# Shaping a minibinder against a bacterial RNase H domain

The target was a bacterial RNase H type-1 domain-containing protein: MSYEKLIIYTDGGARGNPGPAGIGAVLKTEAGEVVAEISEYLGVATNNQAEYKAVVAAIKKAKELGASELDFFLDSELVVKQLNREYKVKNHDLAPLFVQIYNAIMGFKKVVFRHVPREQNKEADKLANLAMDKAGSFTST

The starting binder was an 81-residue miniprotein: QDDADYADFRFDDATGLIVPLRPGEEPRPYTDEEIVERFRRMSPELQRRFVAFGVMWAKLQGDTESDDALARRILRLVGVQ

A model of the two together, with the target as the first chain:
């Protein structure tokens, strides 16, 4: 009950496709206050699996925070169109994640998925990269 | 790509969850009368989920109406309005 609406930026990526993968998310109030961050290493996954898993993790956090409305922002137009039911999810590895997200959003009053350019998703991207860097898979640079 | 080569999802009336069709499982078209009868047997929570499923299905079939407009059409079909 602490937050009525959350603005959520997610990103997921892998170094290789498939490869070592991470997710990031930033959950904000409408006023722009960051109320939660997610940075999690996934092990080996594809880029699209990481994108979906970032959304799963953010939904779980938003539910823990008691939100009733969610505005998601992703920099993957394909994933946004799939989550908005504009494209069918044909990939057998992604379909279970789509089902998980669809069933989870039923517990909210309203959930919207929107596309944003990559340069407007830098915070979530940074958290995903941080997760992969902390796992120690990439030591030089 | 080809319009019939992907396994669709189904609504499970017992749980109110969508589940993927198994390989070889065929969706069965329901008449409007069957849809109304299923809806009437559902709890209010299952009814909300069933309407949400109908909206998802309509959008996947190419319907361009808003989610709210689609939900109202489904509610009229099942006799709530």

The site on the target combined helical and loop surfaces. The helical part offered Ala95, Pro96, Phe98, Val99, Tyr102, Asn103, Ile105 and Met106, a mostly nonpolar group. The flanking loops added Arg85, Tyr87, Lys88, Val89, Lys90, Asn91, Phe108 and Lys109, several of them positively charged. All structures and binding effects described here were predicted by computation, not measured.

Each design added a few swaps to the current lead, the best binder so far, and was compared with it. At first that was the starting sequence, which could not be placed reliably on the target, so its residues had no assignable contacts.

## The binder's opening loop, strands and second helix

The first design combined Y6L in the opening loop, L17E in the second strand and M56R in the second helix. It was predicted to weaken binding. Two nonpolar side chains had become charged, but with no dependable pose, contacts could not explain the result.

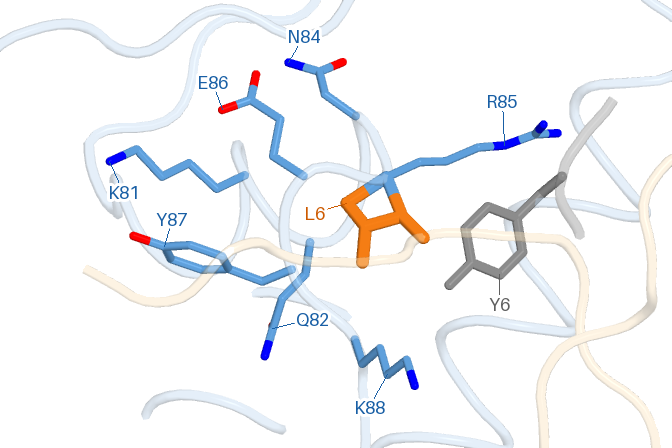
Y6L overlaid near the target's Arg85, Tyr87 and Lys88, with the old side chain gray, the new one orange and target residues blue. Throughout, dashed lines are the polar contacts of just the one model drawn; the text goes by what most predictions agree on, which may be fewer bonds.

Next, I18S put a small hydroxyl side chain on the second strand, while R49F traded a charge on the second helix for an aromatic ring. The pair was computed to be unfavorable, and the binder's placement stayed uncertain.

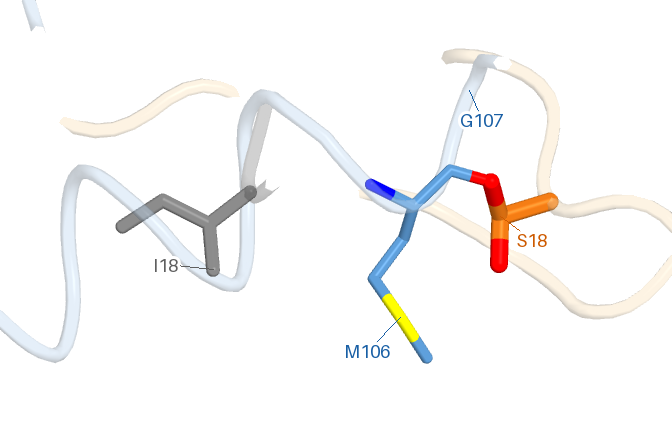
I18S overlaid beside the target's Met106 and Gly107.

D8S removed a negative charge from the opening loop, and I18K added a positive one to the second strand. Together they were expected to reduce affinity. Extra positive charge might suit a lysine-rich site poorly, though no reliable structure supported that guess.

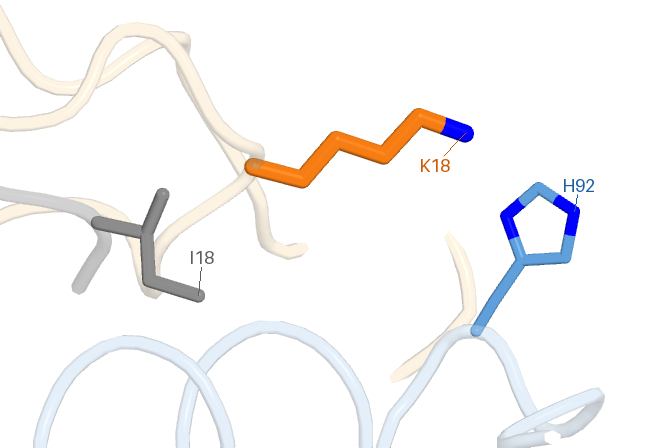
I18K overlaid near the target's His92.

Another design paired I18K with A52S, which added a hydroxyl to the second helix. This was predicted to impair binding, again without a settled pose.

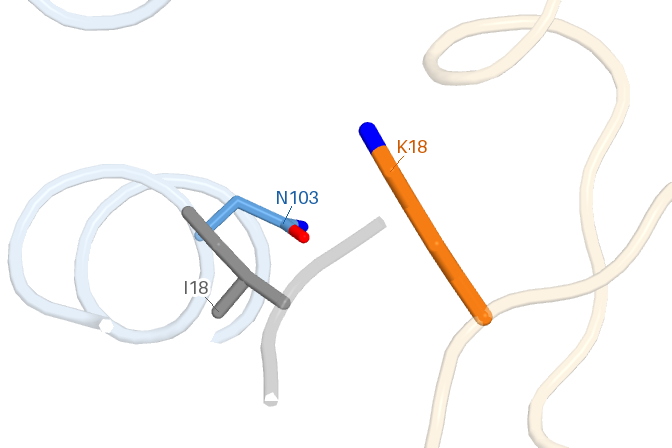
I18K overlaid near the target's Asn103.

F9L replaced an aromatic ring on the first strand, and A52E put an acid on the second helix. The combination was computed to be unfavorable and yielded no trustworthy contacts to interpret.

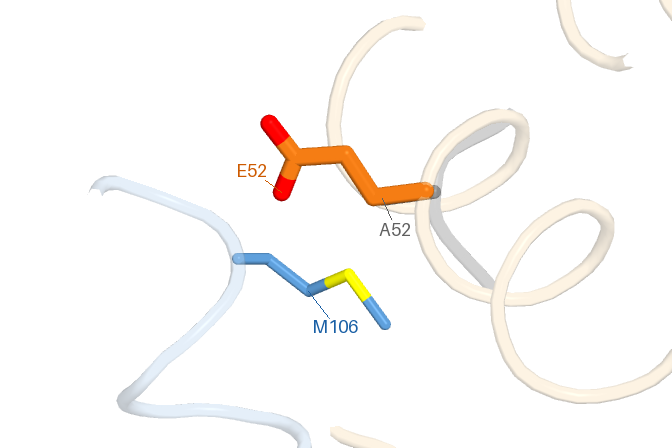
A52E overlaid beside the target's Met106.

F53R and L60R turned two hydrophobic residues of the second helix into arginines. These swaps were predicted to weaken binding. They may have disturbed the binder's own packing, but how it met the target remained unresolved.

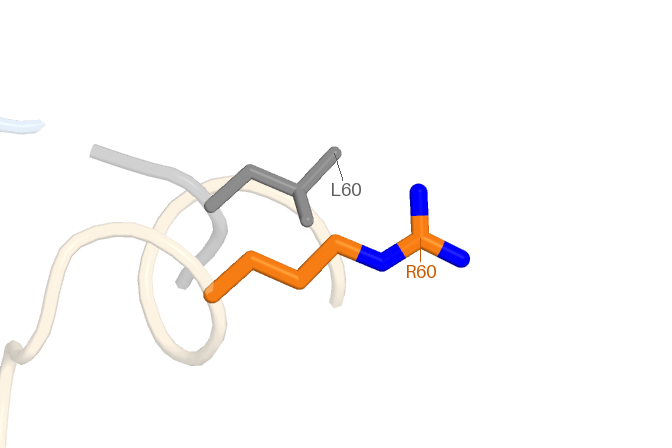
L60R in overlay, with no target residue near enough to draw.

D3W in the opening loop and R49M in the second helix each exchanged a charge for nonpolar surface. The exchange was expected to reduce affinity, and no clear docking position emerged.

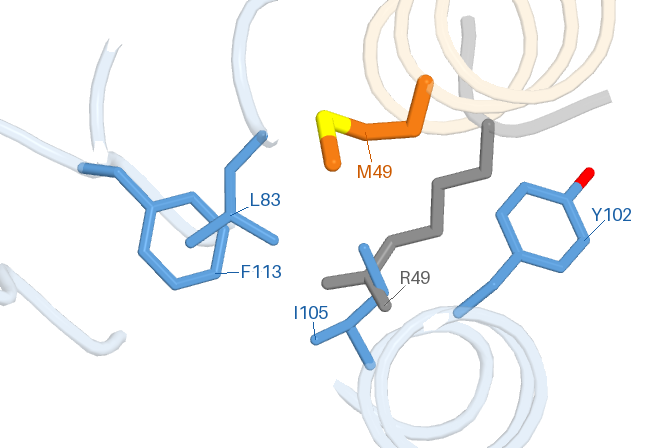
R49M overlaid among the target's Leu83, Tyr102, Ile105 and Phe113.

D8P introduced a rigid proline into the opening loop, while R49K kept the second helix's charge on a different side chain. This pairing was predicted to impair binding, for reasons the uncertain structure could not reveal.

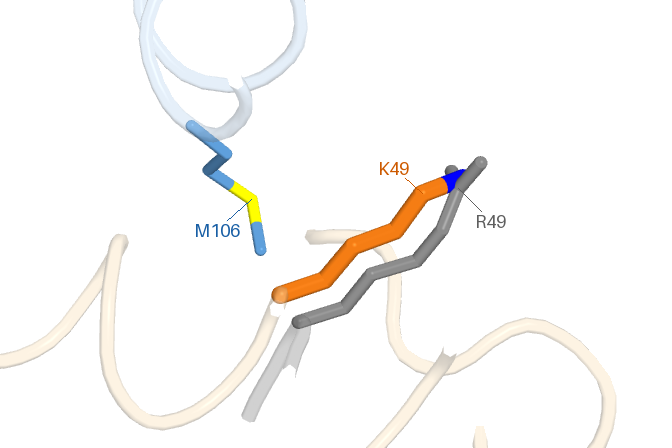
R49K overlaid near the target's Met106.

Y6L was then combined with I18P in the second strand and V36I in the first helix. The design was computed to be unfavorable and still lacked a dependable pose. Proline has no backbone NH and often disrupts strands, which may have contributed. The starting sequence remained the current lead.

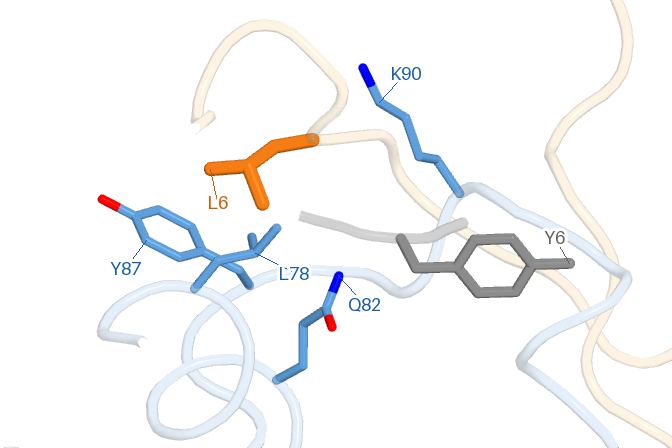
Y6L overlaid near the target's Leu78, Gln82, Tyr87 and Lys90.

## The target's helical face

P20L replaced a proline in the second strand, and A52R put a long, basic side chain on the second helix. Neither old residue had a known partner. The design was predicted to strengthen binding and became the current lead, carrying both swaps forward.

The binder now had a well-defined pose. Its Leu20 rested against the target's Ala95, Pro96 and Val99, while its Arg52 lay against the target's Met106. Leucine plausibly suited that nonpolar patch, and removing proline may have helped the strand. Arginine, despite its charged tip, has a hydrocarbon stem that can pack against methionine. Because the swaps arrived together, neither could take sole credit.

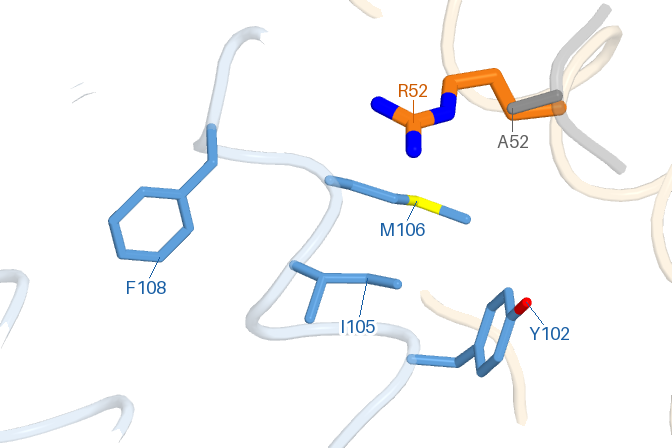
A52R with the target's Tyr102, Ile105, Met106 and Phe108.

The next design introduced L17Q, L60W and V78A. The binder's Leu17 had touched the target's Asn103, and its Leu60 had leaned on the target's Arg85 and Phe98. Val78, in the binder's third helix, had no consistent target contact. The swaps were expected to enhance affinity, and all three passed into the current lead.

The binder's Gln17 still packed against the target's Asn103 but also hydrogen-bonded to it, giving that amide a polar partner. The binder's Trp60 spread its broad ring across the target's Lys88, Val89 and Phe98, while its Ala78 made no lasting contact. Elsewhere, backbone-to-backbone hydrogen bonds formed from binder Asp5 to target Asn91 and from binder Ala7 to target Val89.

Some packing was lost: the binder's Ile18, Arg52 and Met56 no longer rested on the target's Val99, Met106 and Phe98, respectively. The new hydrogen bonds and aromatic surface probably outweighed those losses, although each swap's share was unknown.

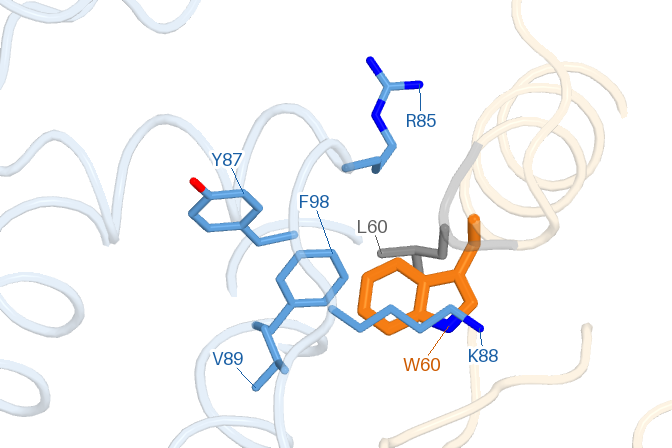
L60W among the target's Arg85, Tyr87, Lys88, Val89 and Phe98.

## The ends of the target helix and their loops

L20F enlarged the binder side chain that sat on the target's Ala95, Pro96 and Val99. It came with R52V, which replaced an arginine that, in the current lead, hydrogen-bonded to the backbone of the target's Met106, Phe108 and Lys109. The design was predicted to impair binding severely and was dropped.

The binder could no longer be placed with confidence. Valine's side chain cannot donate hydrogen bonds to backbone carbonyls as arginine's does, and phenylalanine may have been too bulky for leucine's patch. Either change, or both, could have been responsible.

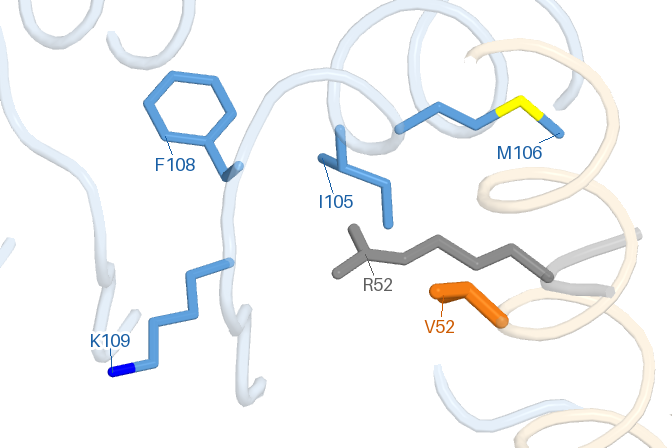
R52V laid onto the earlier pose beside the target's Ile105, Met106, Phe108 and Lys109.

A4L and D5K altered the opening loop, alongside R48E in the second helix. The binder's Ala4 had only grazed the target's Lys90, its Asp5 had shared a backbone hydrogen bond with the target's Asn91, and its Arg48 had hydrogen-bonded to the backbone of the target's Met106. This set was computed to be strongly unfavorable, so the current lead stood.

The pose shifted, and none of the new residues held a steady target contact. Glutamate likely could not replace arginine as a partner for a backbone carbonyl. The loop's bond had not used the Asp5 side chain, but lysine there may have been repelled by the target's nearby lysines.

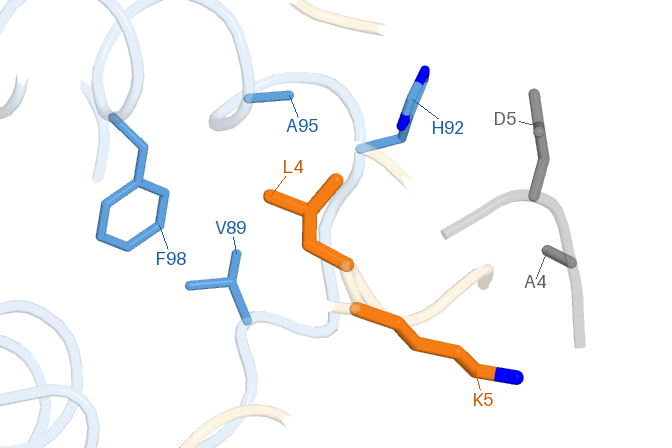
A4L and D5K overlaid on the new pose near the target's Val89, His92, Ala95 and Phe98.

I18W, R49F and R52M changed binder residues clustered around the target's Met106. Ile18 had packed against target Tyr102 and Met106 and made a backbone hydrogen bond to target Asn103. Arg49 had rested on that same methionine, and Arg52 had bonded to the target backbone there and in the following loop. The swaps were expected to reduce affinity sharply and were not kept.

No reliable pose survived. Methionine retained much of arginine's reach without its hydrogen-bond donors, so this result, like the valine design, was consistent with a need for arginine's polar tip at binder position 52. Crowding by the new aromatic rings was another possible cause.

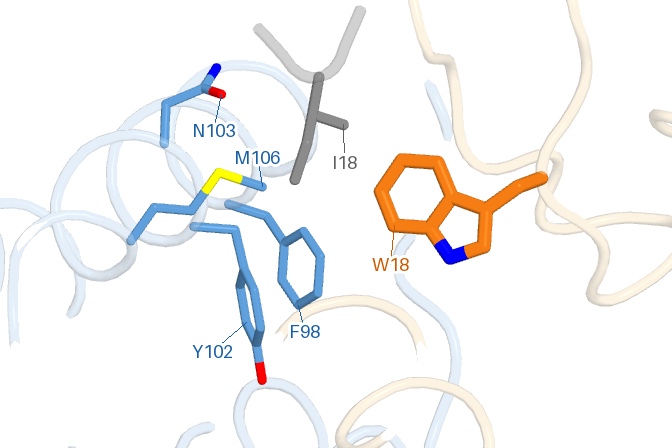
I18W laid onto the earlier pose among the target's Phe98, Tyr102, Asn103 and Met106.

## Around the target's Lys88

G54L and Q61N changed two residues of the binder's second helix, neither of which had touched the target consistently. The pair was predicted to improve binding, and this design became the current lead.

The binder's Leu54 made no steady target contact, and its Asn61 merely brushed the target's Lys88, so the contacts did not explain the gain. Leucine favors helices more than glycine does and may have steadied the fold, but that swap was never tested alone.

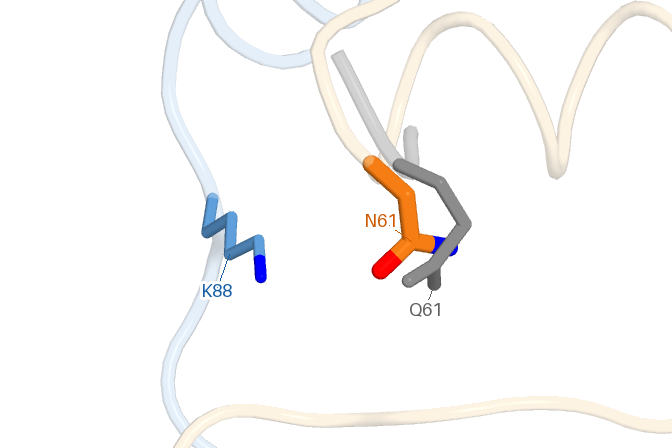
Q61N beside the target's Lys88.

L20P restored the binder's original proline where leucine had covered the target's Ala95, Pro96 and Val99. With it, W60R replaced the ring that had lain against the target's Lys88, Val89 and Phe98. The design was predicted to weaken binding greatly, leaving the current lead unchanged.

The binder's Pro20 had no lasting target contact, and its Arg60 only skimmed the target's Lys88 and Phe98. The hydrogen bonds from binder Asp5 to target Asn91 and from binder Arg48 to target Met106 also vanished. Losing nonpolar packing probably loosened the wider interface, and arginine may have been unwelcome beside the target's positive charges.

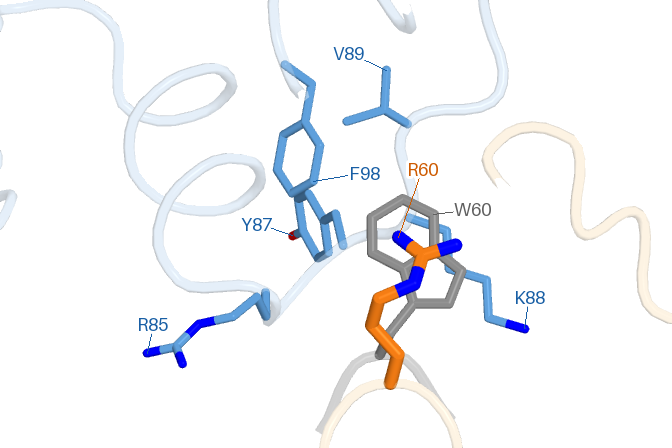
W60R among the target's Arg85, Tyr87, Lys88, Val89 and Phe98.

## The whole interface

The best design overall carried L17Q, P20L, A52R, G54L, L60W, Q61N and V78A. Together these swaps were computed to be highly favorable relative to the start, and the interface was predicted with confidence.

Its sequence was: QDDADYADFRFDDATGQIVLLRPGEEPRPYTDEEIVERFRRMSPELQRRFVRFLVMWAKWNGDTESDDALARRILRLAGVQ

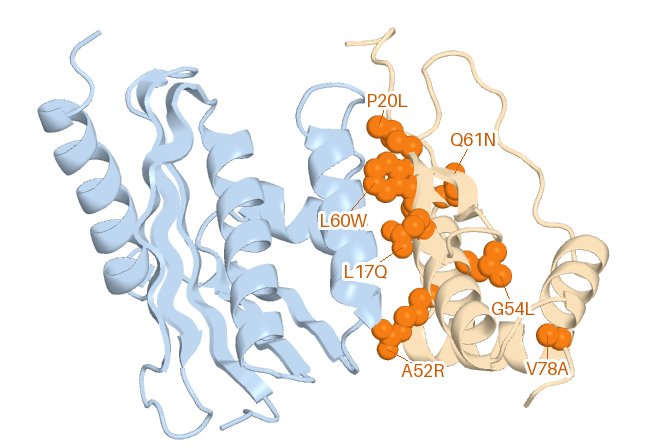
The whole final complex, with the target pale blue, the binder pale orange and side chains that differ from the start as orange spheres.

The predictions favored nonpolar packing bordered by hydrogen bonds, although no swap was tested in isolation. For packing, they favored a medium aliphatic side chain, binder Leu20, on the target's Ala95, Pro96 and Val99, and a broad aromatic, binder Trp60, on the target's Lys88, Val89 and Phe98. The binder's Tyr6, Phe9, Ile18, Arg49, Met56 and Lys59 filled out the contact surface.

For polar contacts, they favored an amide, binder Gln17, opposite target Asn103, and arginines at binder positions 48 and 52 to reach the target backbone around Met106. The binder's Asp5 and Ala7 held a target loop backbone to backbone, and its acidic Asp67 formed a salt bridge with target Arg85.

The predictions disfavored designs that replaced those arginines, put proline or phenylalanine at binder position 20, substituted binder Ile18 or Arg49, or brought positive charge to binder positions 5 and 60, beside the target's basic loop.